Biochemist: The target is a response regulator receiver protein from Paenibacillus: MRIASEQVHNLYDFEVEKDILFFKVNRQGLVSFHGVNYNLKKPMTREQLAKLTQEGTFAAVASNCYVNLQKVISMNEDSVCLGRDATEYKNLPLSKRQLQGLKSRIVATHRISS

The starting nanobody, numbered sequentially, is: QWQLVESGGGLVQAGGSLRLSCTASGFTVSSRNMGWYRQTAGNEREWVAFILRDGAMLYADSVEGRFTISRDNAKNTVYLQMNSLKPEDTAVYYCAANRGRIRISVSADYWGQGTPVTVSS

The predicted pose of the binder on its target:
């Protein structure tokens, strides 16, 4: 009973801020949302995209790439590790400049929230 | 009466491409979440890609960037463009239609007959 009911979750039933690790936007406004083991591609208007980014959960690391600050596990020399823990994660390759900018946002967010 | 008819499977070398088609009758493809599962011998079917009623496209990570799902409402057909194929993509591919939400478990309201895809190394 427990296993069957717990396994009925739909992949479409996710909360962006809770479940999404990072998202990318192409020039036509198609958003690619990356979860732990899936991606969802959805067209979004400028207004919808602005709502996603206005609350500070996602930080722009490039003009078309946004990282969920609440999902950062660690950072390497060439990537950021995003996920829940060491068993459920993805690595997102980033440049040194992008990684430094992200690191600064995480430090600033911690000082503000504390 | 409903029907889903798959086509486009076959044998292809690694790195190659195939385009699967799924044509529906008895309902319109835009009225359902439409997509693909695949199955290897002795294993459960696994979901691959879906195009939802609202146009959102859901992909398993194992195929992201290589497979593209699309829908042609005029032909009542859903396509799976499979590029950069790997031997681990070898499976029987099943077209599926769901009225409601896509479930993590293998579940569909309608299934096609399956079209086999073999990717040789």
């Amino acid at each position: 009973m427990r296993i069957a009911s717990e396994q009925v979750h739909n992949l479409y039933d996710f909360e962006v801020e809770k479940d999404i690790l990072f998202f990318k936007v192409n020039r036509q406004g198609l958003v690619s949302f990356h979860g732990v083991n899936y991606n969802l591609k959805k067209p979004m208007t400028r207004e919808q995209l602005a709502k996603l980014t206005q609350e500070g959960t996602f930080a722009a690391v490039a003009s078309n790439c946004y990282v969920n600050l609440q999902k950062v596990i660690s950072m390497n020399e060439d990537s950021v590790c995003l996920g829940r823990d060491a068993t459920e994660y993805k690595n997102l390759p980033l440049s040194k400049r992008q990684l430094q900018g992200l690191k600064s946002r995480i430090v600033a967010t911690h000082r503000i929230s504390s | 009466q409903w029907q889903l008819v798959e086509s486009g499977g076959g044998l292809v070398q690694a790195g190659g491409s195939l385009r699967l088609s799924c044509t529906a009758s008895g309902f319109t493809v835009s009225s359902r979440n439409m997509g693909w599962y695949r199955q290897t011998a002795g294993n459960e079917r696994e979901w691959v890609a879906f195009i939802l009623r609202d146009g959102a496209m859901l992909y398993a990570d194992s195929v992201e960037g290589r497979f593209t799902i699309s829908r042609d409402n005029a032909k009542n057909t859903v396509y799976l463009q499979m590029n950069s194929l790997k031997p681990e993509d070898t499976a029987v591919y099943y077209c599926a239609a769901n009225r409601g939400r896509i479930r993590i478990s293998v579940s569909a309201d309608y299934w096609g007959q399956g079209t086999p895809v073999t990717v040789s190394s």

Structural biologist: All structures and binding outcomes here are computed predictions, not measurements.

Biochemist: Does D54I, in the binder's CDR2, favour or disfavour binding?

Structural biologist: It is predicted to disfavour binding strongly. D54 hydrogen-bonds to target Y12 and forms a salt bridge with target K42. Isoleucine can do neither, which may explain why no reliable pose emerges. D54 stays.

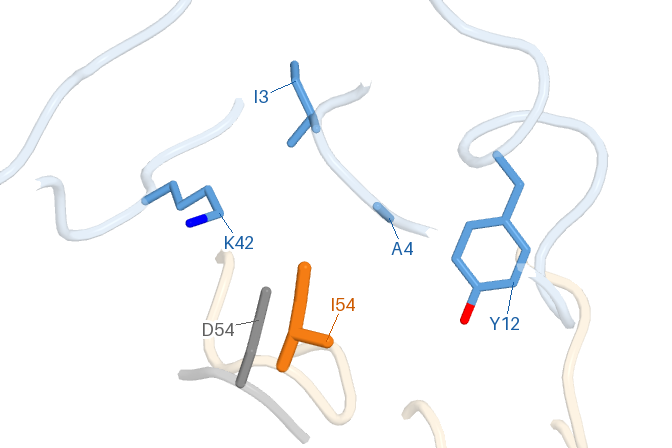
D54I near target Y12 and K42, with the old side chain gray, the new one orange and target residues blue. Dashes in these pictures mark polar contacts in a single prediction; the text goes by what most predictions agree on, which may be fewer bonds.

Biochemist: A56G, also in CDR2: keep or toss?

Structural biologist: Keep; predicted binding improves, making this the best design so far. Alanine rests against target K42, whereas glycine only grazes target L40 and K41. The contacts don't explain the gain, though glycine's flexibility might help the loop settle.

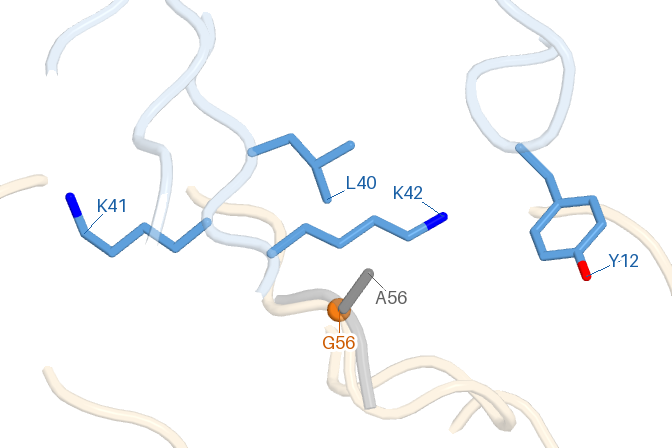
A56G beside target L40, K41 and K42.

Biochemist: Does adding M57L in CDR2 and I104P in CDR3 outperform the best design so far?

Structural biologist: No, predicted binding is on par, so the pair is set aside. Leucine keeps methionine's backbone hydrogen bond to target K41 but loses the packing against it. Neither residue at binder position 104 makes steady contact.

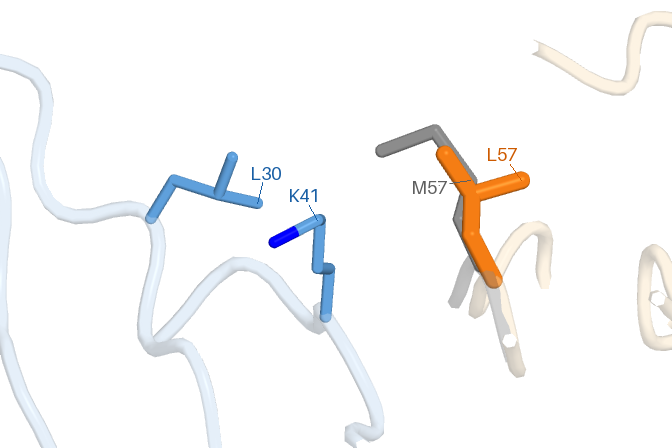
M57L near target L30 and K41.

Biochemist: Do the same two mutations plus R32L, in CDR1, leave binding unchanged?

Structural biologist: No, predicted binding goes up, and all three carry forward. L57 retains the backbone bond, P104 now lies against target F14, and binder I102 gains contacts with target Y12 and D13. Only R32L separates this design from the previous one, yet neither residue there steadily touches the target, so its effect is presumably indirect.

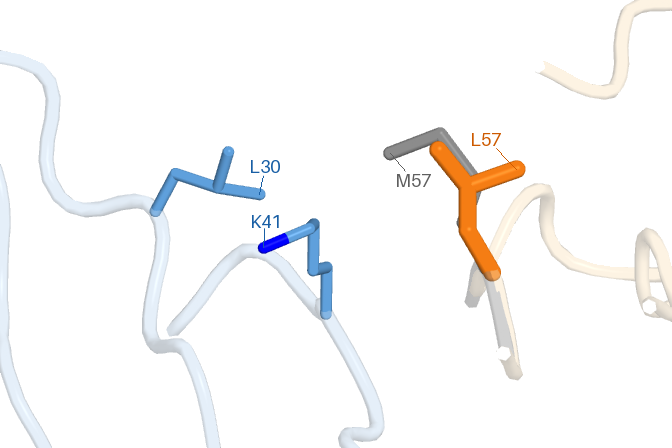
M57L with target L30 and K41.

Biochemist: How do I102G and A108P, both in CDR3, change affinity?

Structural biologist: They probably lower it, going by the prediction, so neither stays. I102 nestles against target Y12 and F14, and its backbone hydrogen-bonds to target D13. Glycine loses all of this, and the pose shifts. Binder position 108 makes no steady contact either way, so lost hydrophobic packing is the likelier cause.

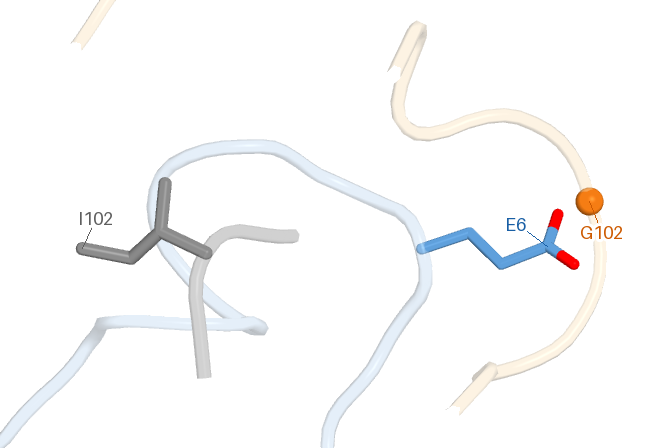
I102G near target E6, with the old binder laid onto the new pose.

Biochemist: Do G56N and Y59L, in CDR2, favour or disfavour binding?

Structural biologist: They favour it in the prediction, giving a new best design so far. Where glycine hardly touched, asparagine hydrogen-bonds to target Y12 and leans on target K42. Leucine preserves tyrosine's backbone bond to target N39 and packing on target K41. Binder D54 loses its salt bridge, which therefore seems dispensable. The new hydrogen bond may help, but the mutations' effects can't be separated.

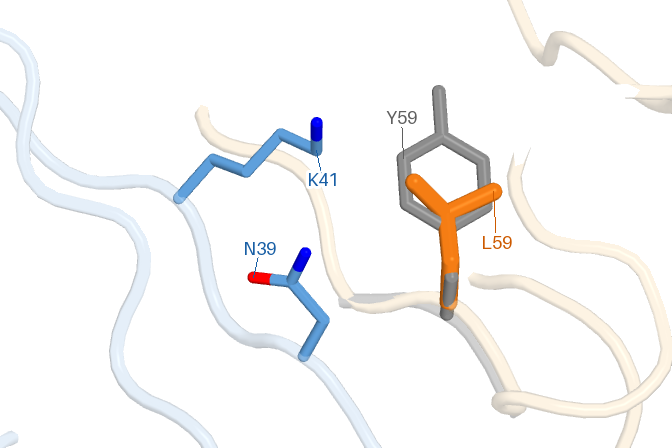
Y59L beside target N39 and K41.

Biochemist: N56A with I102G and A108P: keep or toss?

Structural biologist: Toss; predicted binding worsens. A56 touches target Y12 and K42 but loses the hydrogen bond, and P108 makes no steady contact. G102 gives up the hydrophobic patch of target Y12, F14 and L40, again a plausible cause.

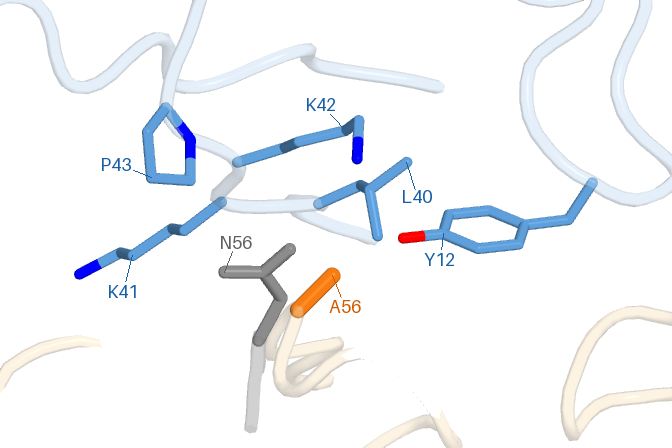
N56A near target Y12 and K42.

Biochemist: Does a design with L57N, I102V and P104W outperform the best design so far?

Structural biologist: No, it is predicted to underperform badly, with no dependable pose. Valine shortens a side chain that fills the hydrophobic patch, tryptophan may be too bulky where proline meets target F14 and Y38, and asparagine may suit the CDR2 strand poorly. Any of these could contribute.

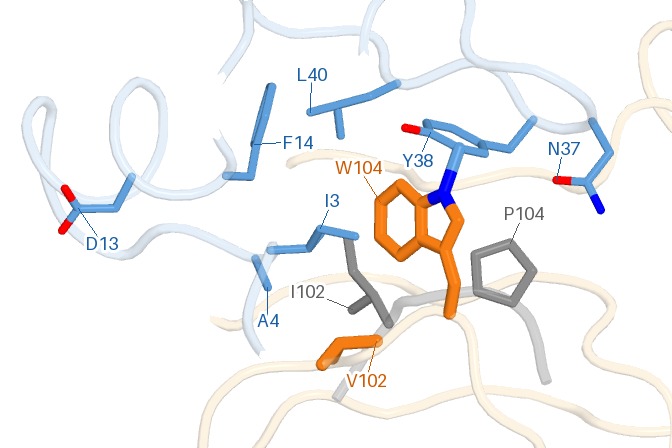
I102V and P104W near target F14, Y38 and L40.

Biochemist: Do N56A, L59Y and I102G leave binding unchanged?

Structural biologist: No, modelled binding goes down. Y59 makes the same contacts as leucine, while A56 loses the hydrogen bond to target Y12. G102 merely brushes target Y12 and D13, and binder R103 and P104 lose contacts too, suggesting that isoleucine steadies this stretch of CDR3.

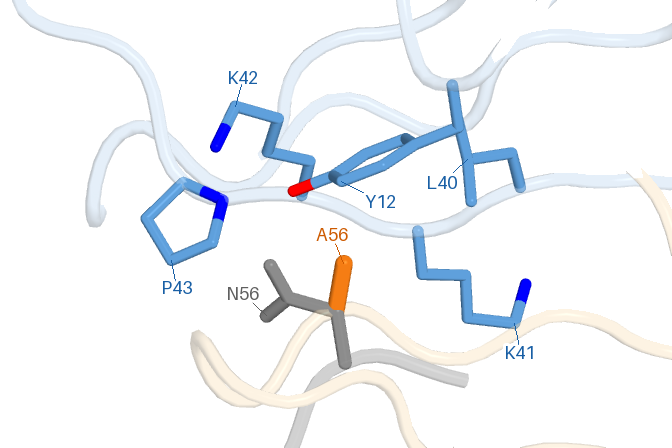
N56A with target Y12, L40 and K42.

Biochemist: How do N56I, R101Y and I102G change affinity?

Structural biologist: They are expected to lower it sharply. The pose shifts, I56 meets target L40 in place of Y12 and K42, and binder D54 also lets go of Y12. In CDR3, position 101 remains peripheral and G102 only skims target N10 and L11. Both loops losing their hold on target Y12 may explain the large drop.

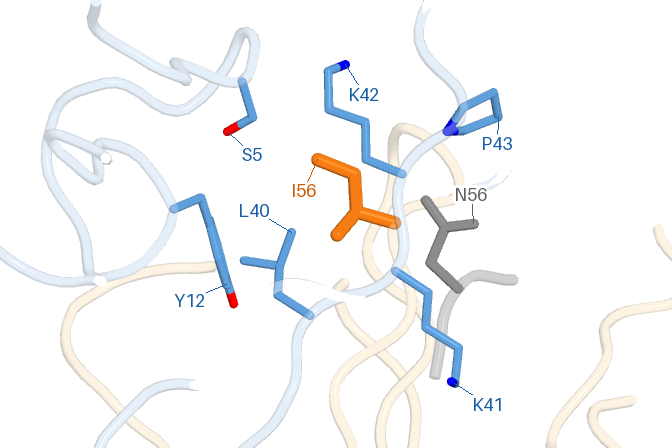
N56I near target Y12, L40 and K42.

Biochemist: Does L57S alone favour or disfavour binding?

Structural biologist: It is predicted to disfavour it, so leucine stays. The backbone bond to target K41 survives, so the contacts offer no explanation. Serine may simply support the strand's shape less well than leucine or methionine.

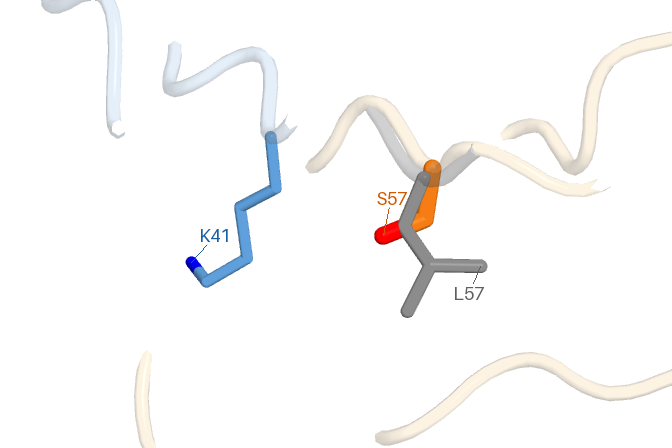
L57S beside target K41.

Biochemist: L57W and L58M in CDR2, with R103L in CDR3: keep or toss?

Structural biologist: Toss; computed binding is far worse, and the pose is uncertain. R103 hydrogen-bonds to target D13, lies against F14 and forms a salt bridge with D19, a charge pairing leucine cannot supply. The other mutations alter the CDR2 strand, where L58 covers target Y38 and L40, so the blame may be shared.

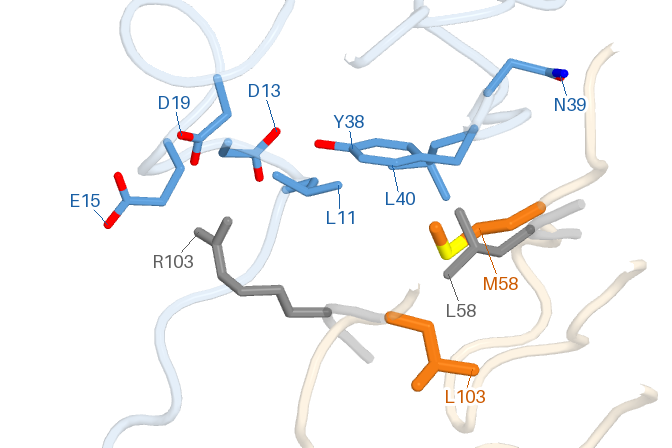
L58M and R103L near target D13, D19, Y38 and L40.

Biochemist: Is it fair to say that D54N, I102H and R103A together outperform the best design so far?

Structural biologist: No, they fall far short in the prediction, and no convincing complex forms. Asparagine removes the charge beside target Y12, histidine brings a polar ring to the hydrophobic patch, and alanine cannot pair with target D19. Their separate costs are unknown.

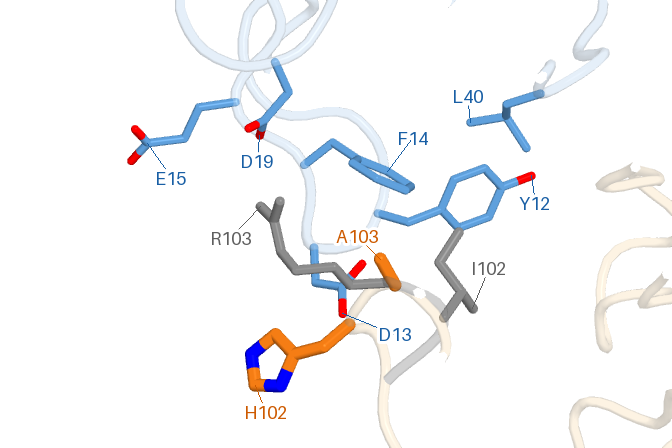
I102H and R103A near target Y12, F14 and D19, with the variant laid onto the earlier design's pose.

Biochemist: Does T28A, in CDR1, with N56A and L59Y leave binding unchanged?

Structural biologist: Yes, predicted binding is about the same, so the best design so far stands. Binder position 28 has no steady contact, and Y59 keeps leucine's. A56 trades the hydrogen bond to target Y12 for packing, while binder D54 regains its salt bridge to target K42, perhaps compensating. This points to I102G as the liability when it accompanied N56A and L59Y.

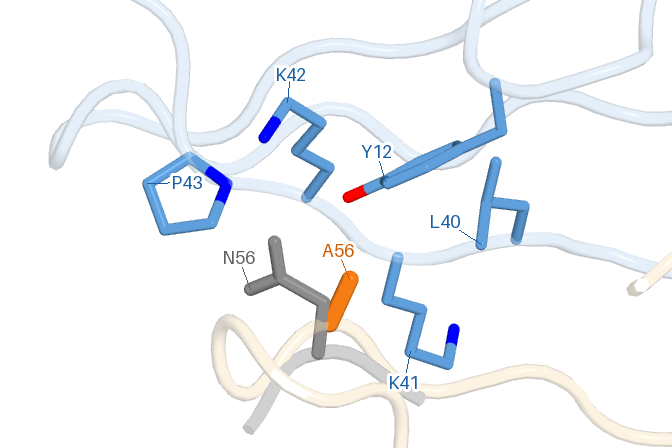
N56A beside target Y12, K41 and K42.

Biochemist: How do L52H and N56E, in CDR2, plus R103Q change affinity?

Structural biologist: Predicted affinity falls steeply, leaving no trustworthy pose to inspect. L52 and N56 both meet target Y12, where a polar ring and a longer, charged side chain may fit poorly. Glutamine also lacks the charge to pair with target D19.

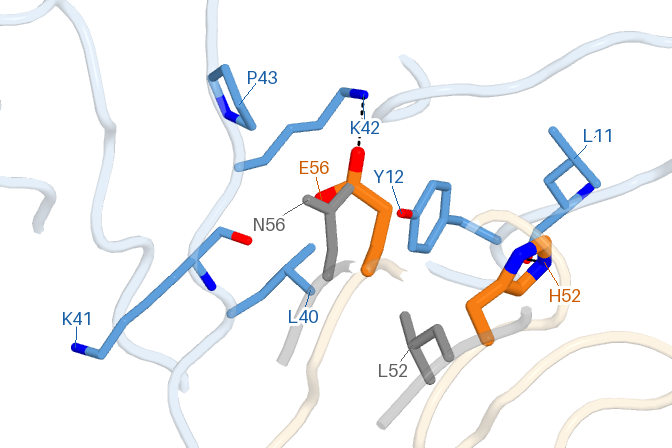
N56E and L52H near target Y12, L40 and K42.

Biochemist: Do N56L, L59I and P104V favour or disfavour binding?

Structural biologist: They heavily disfavour predicted binding, and the binder cannot be placed with confidence. Leucine cannot make asparagine's hydrogen bond to target Y12, isoleucine changes the branching beside target K41, and valine releases proline's constraint on CDR3. No single cause is isolated.

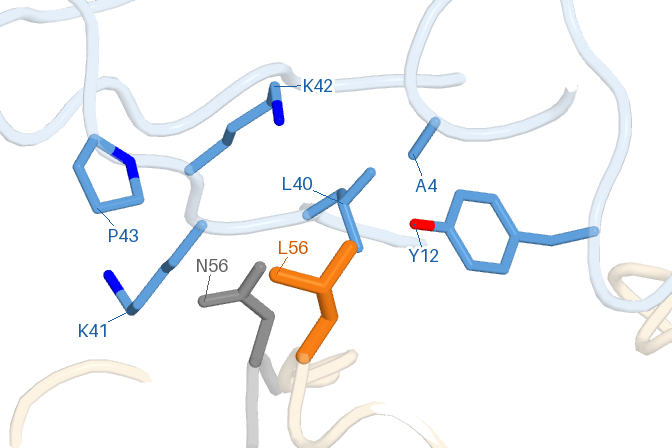
N56L near target Y12 and K42.

Biochemist: L52F with I102L: keep or toss?

Structural biologist: Toss; modelled binding worsens greatly. F52 extends leucine's contact with target Y12 to L11 and L40, but L102 leaves the hydrophobic patch and scarcely reaches target L11. Binder R103 and P104 lose contacts as well. The larger ring may crowd CDR3, or the patch may need isoleucine's particular shape.

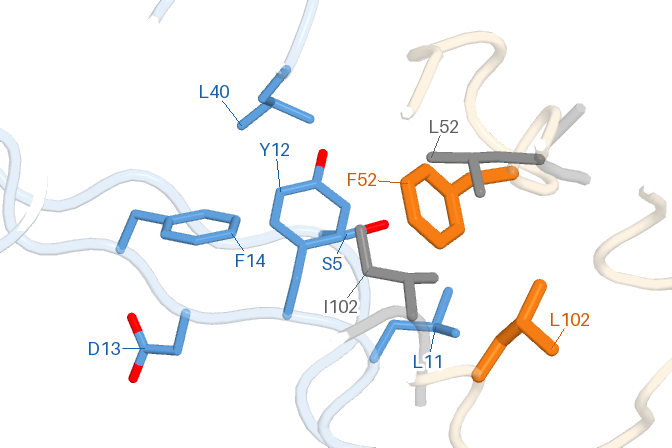
I102L and L52F among target L11, Y12, F14 and L40.

Biochemist: Does D54L with R101K outperform the best design so far?

Structural biologist: No, it is predicted to do much worse, without a credible pose. R101 only grazes target D13, and lysine keeps its charge. D54L is the likelier cause: like isoleucine earlier, leucine cannot make aspartate's hydrogen bond to target Y12.

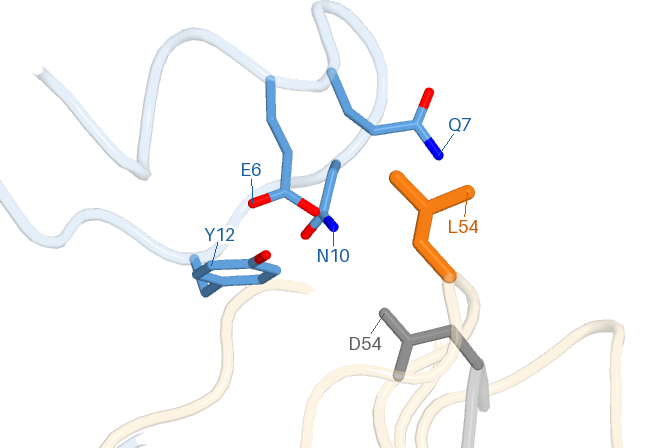
D54L near target N10 and Y12.

Biochemist: Do N56A and P104L leave binding unchanged?

Structural biologist: No, predicted binding goes far down. The pose shifts, with L104 against target L11 and Y38 instead of F14 and Y38. Binder positions 54 and 56 lose their hydrogen bonds to target Y12, and I102 loses its bond to target D13. Since N56A is tolerated in another design, losing proline's rigidity is the stronger suspect.

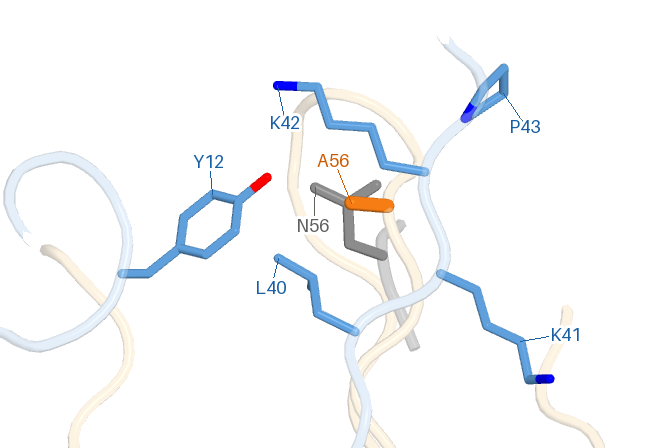
N56A with target Y12 and K42.

Biochemist: Which design is best overall?

Structural biologist: The one carrying R32L, A56N, M57L, Y59L and I104P relative to the start. It is predicted to bind far better, with a confidently modelled interface: QWQLVESGGGLVQAGGSLRLSCTASGFTVSSLNMGWYRQTAGNEREWVAFILRDGNLLLADSVEGRFTISRDNAKNTVYLQMNSLKPEDTAVYYCAANRGRIRPSVSADYWGQGTPVTVSS

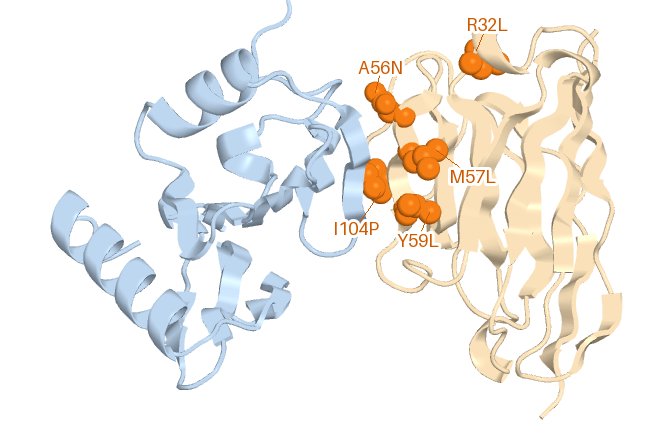
The final complex, with the target pale blue, the binder pale orange and side chains that differ from the start as orange spheres.

Biochemist: What does this target want from a binder?

Structural biologist: The predictions favour a binder strand whose positions 57, 59 and 61 pair backbone to backbone with target K41, N39 and N37. Leucine suits 57, and leucine or tyrosine suits 59. Alongside, binder W47 and L58 cover target Y38, while the acidic framework residues D61 and E64 meet target K90 and K41, though none of these four is varied alone.

Around target Y12, they favour leucine at binder position 52, aspartate at 54 and a compact residue such as asparagine at 56. In CDR3, they favour I102 on the hydrophobic patch, a positive R103 by target D13 and D19, and a rigid P104 against target F14 and Y38. Leucine at binder position 32 seems to help indirectly.

They argue against hydrophobic replacements at 54 and serine at 57. Designs that replace I102, R103 or P104 also fare worse, although those mutations always come with others.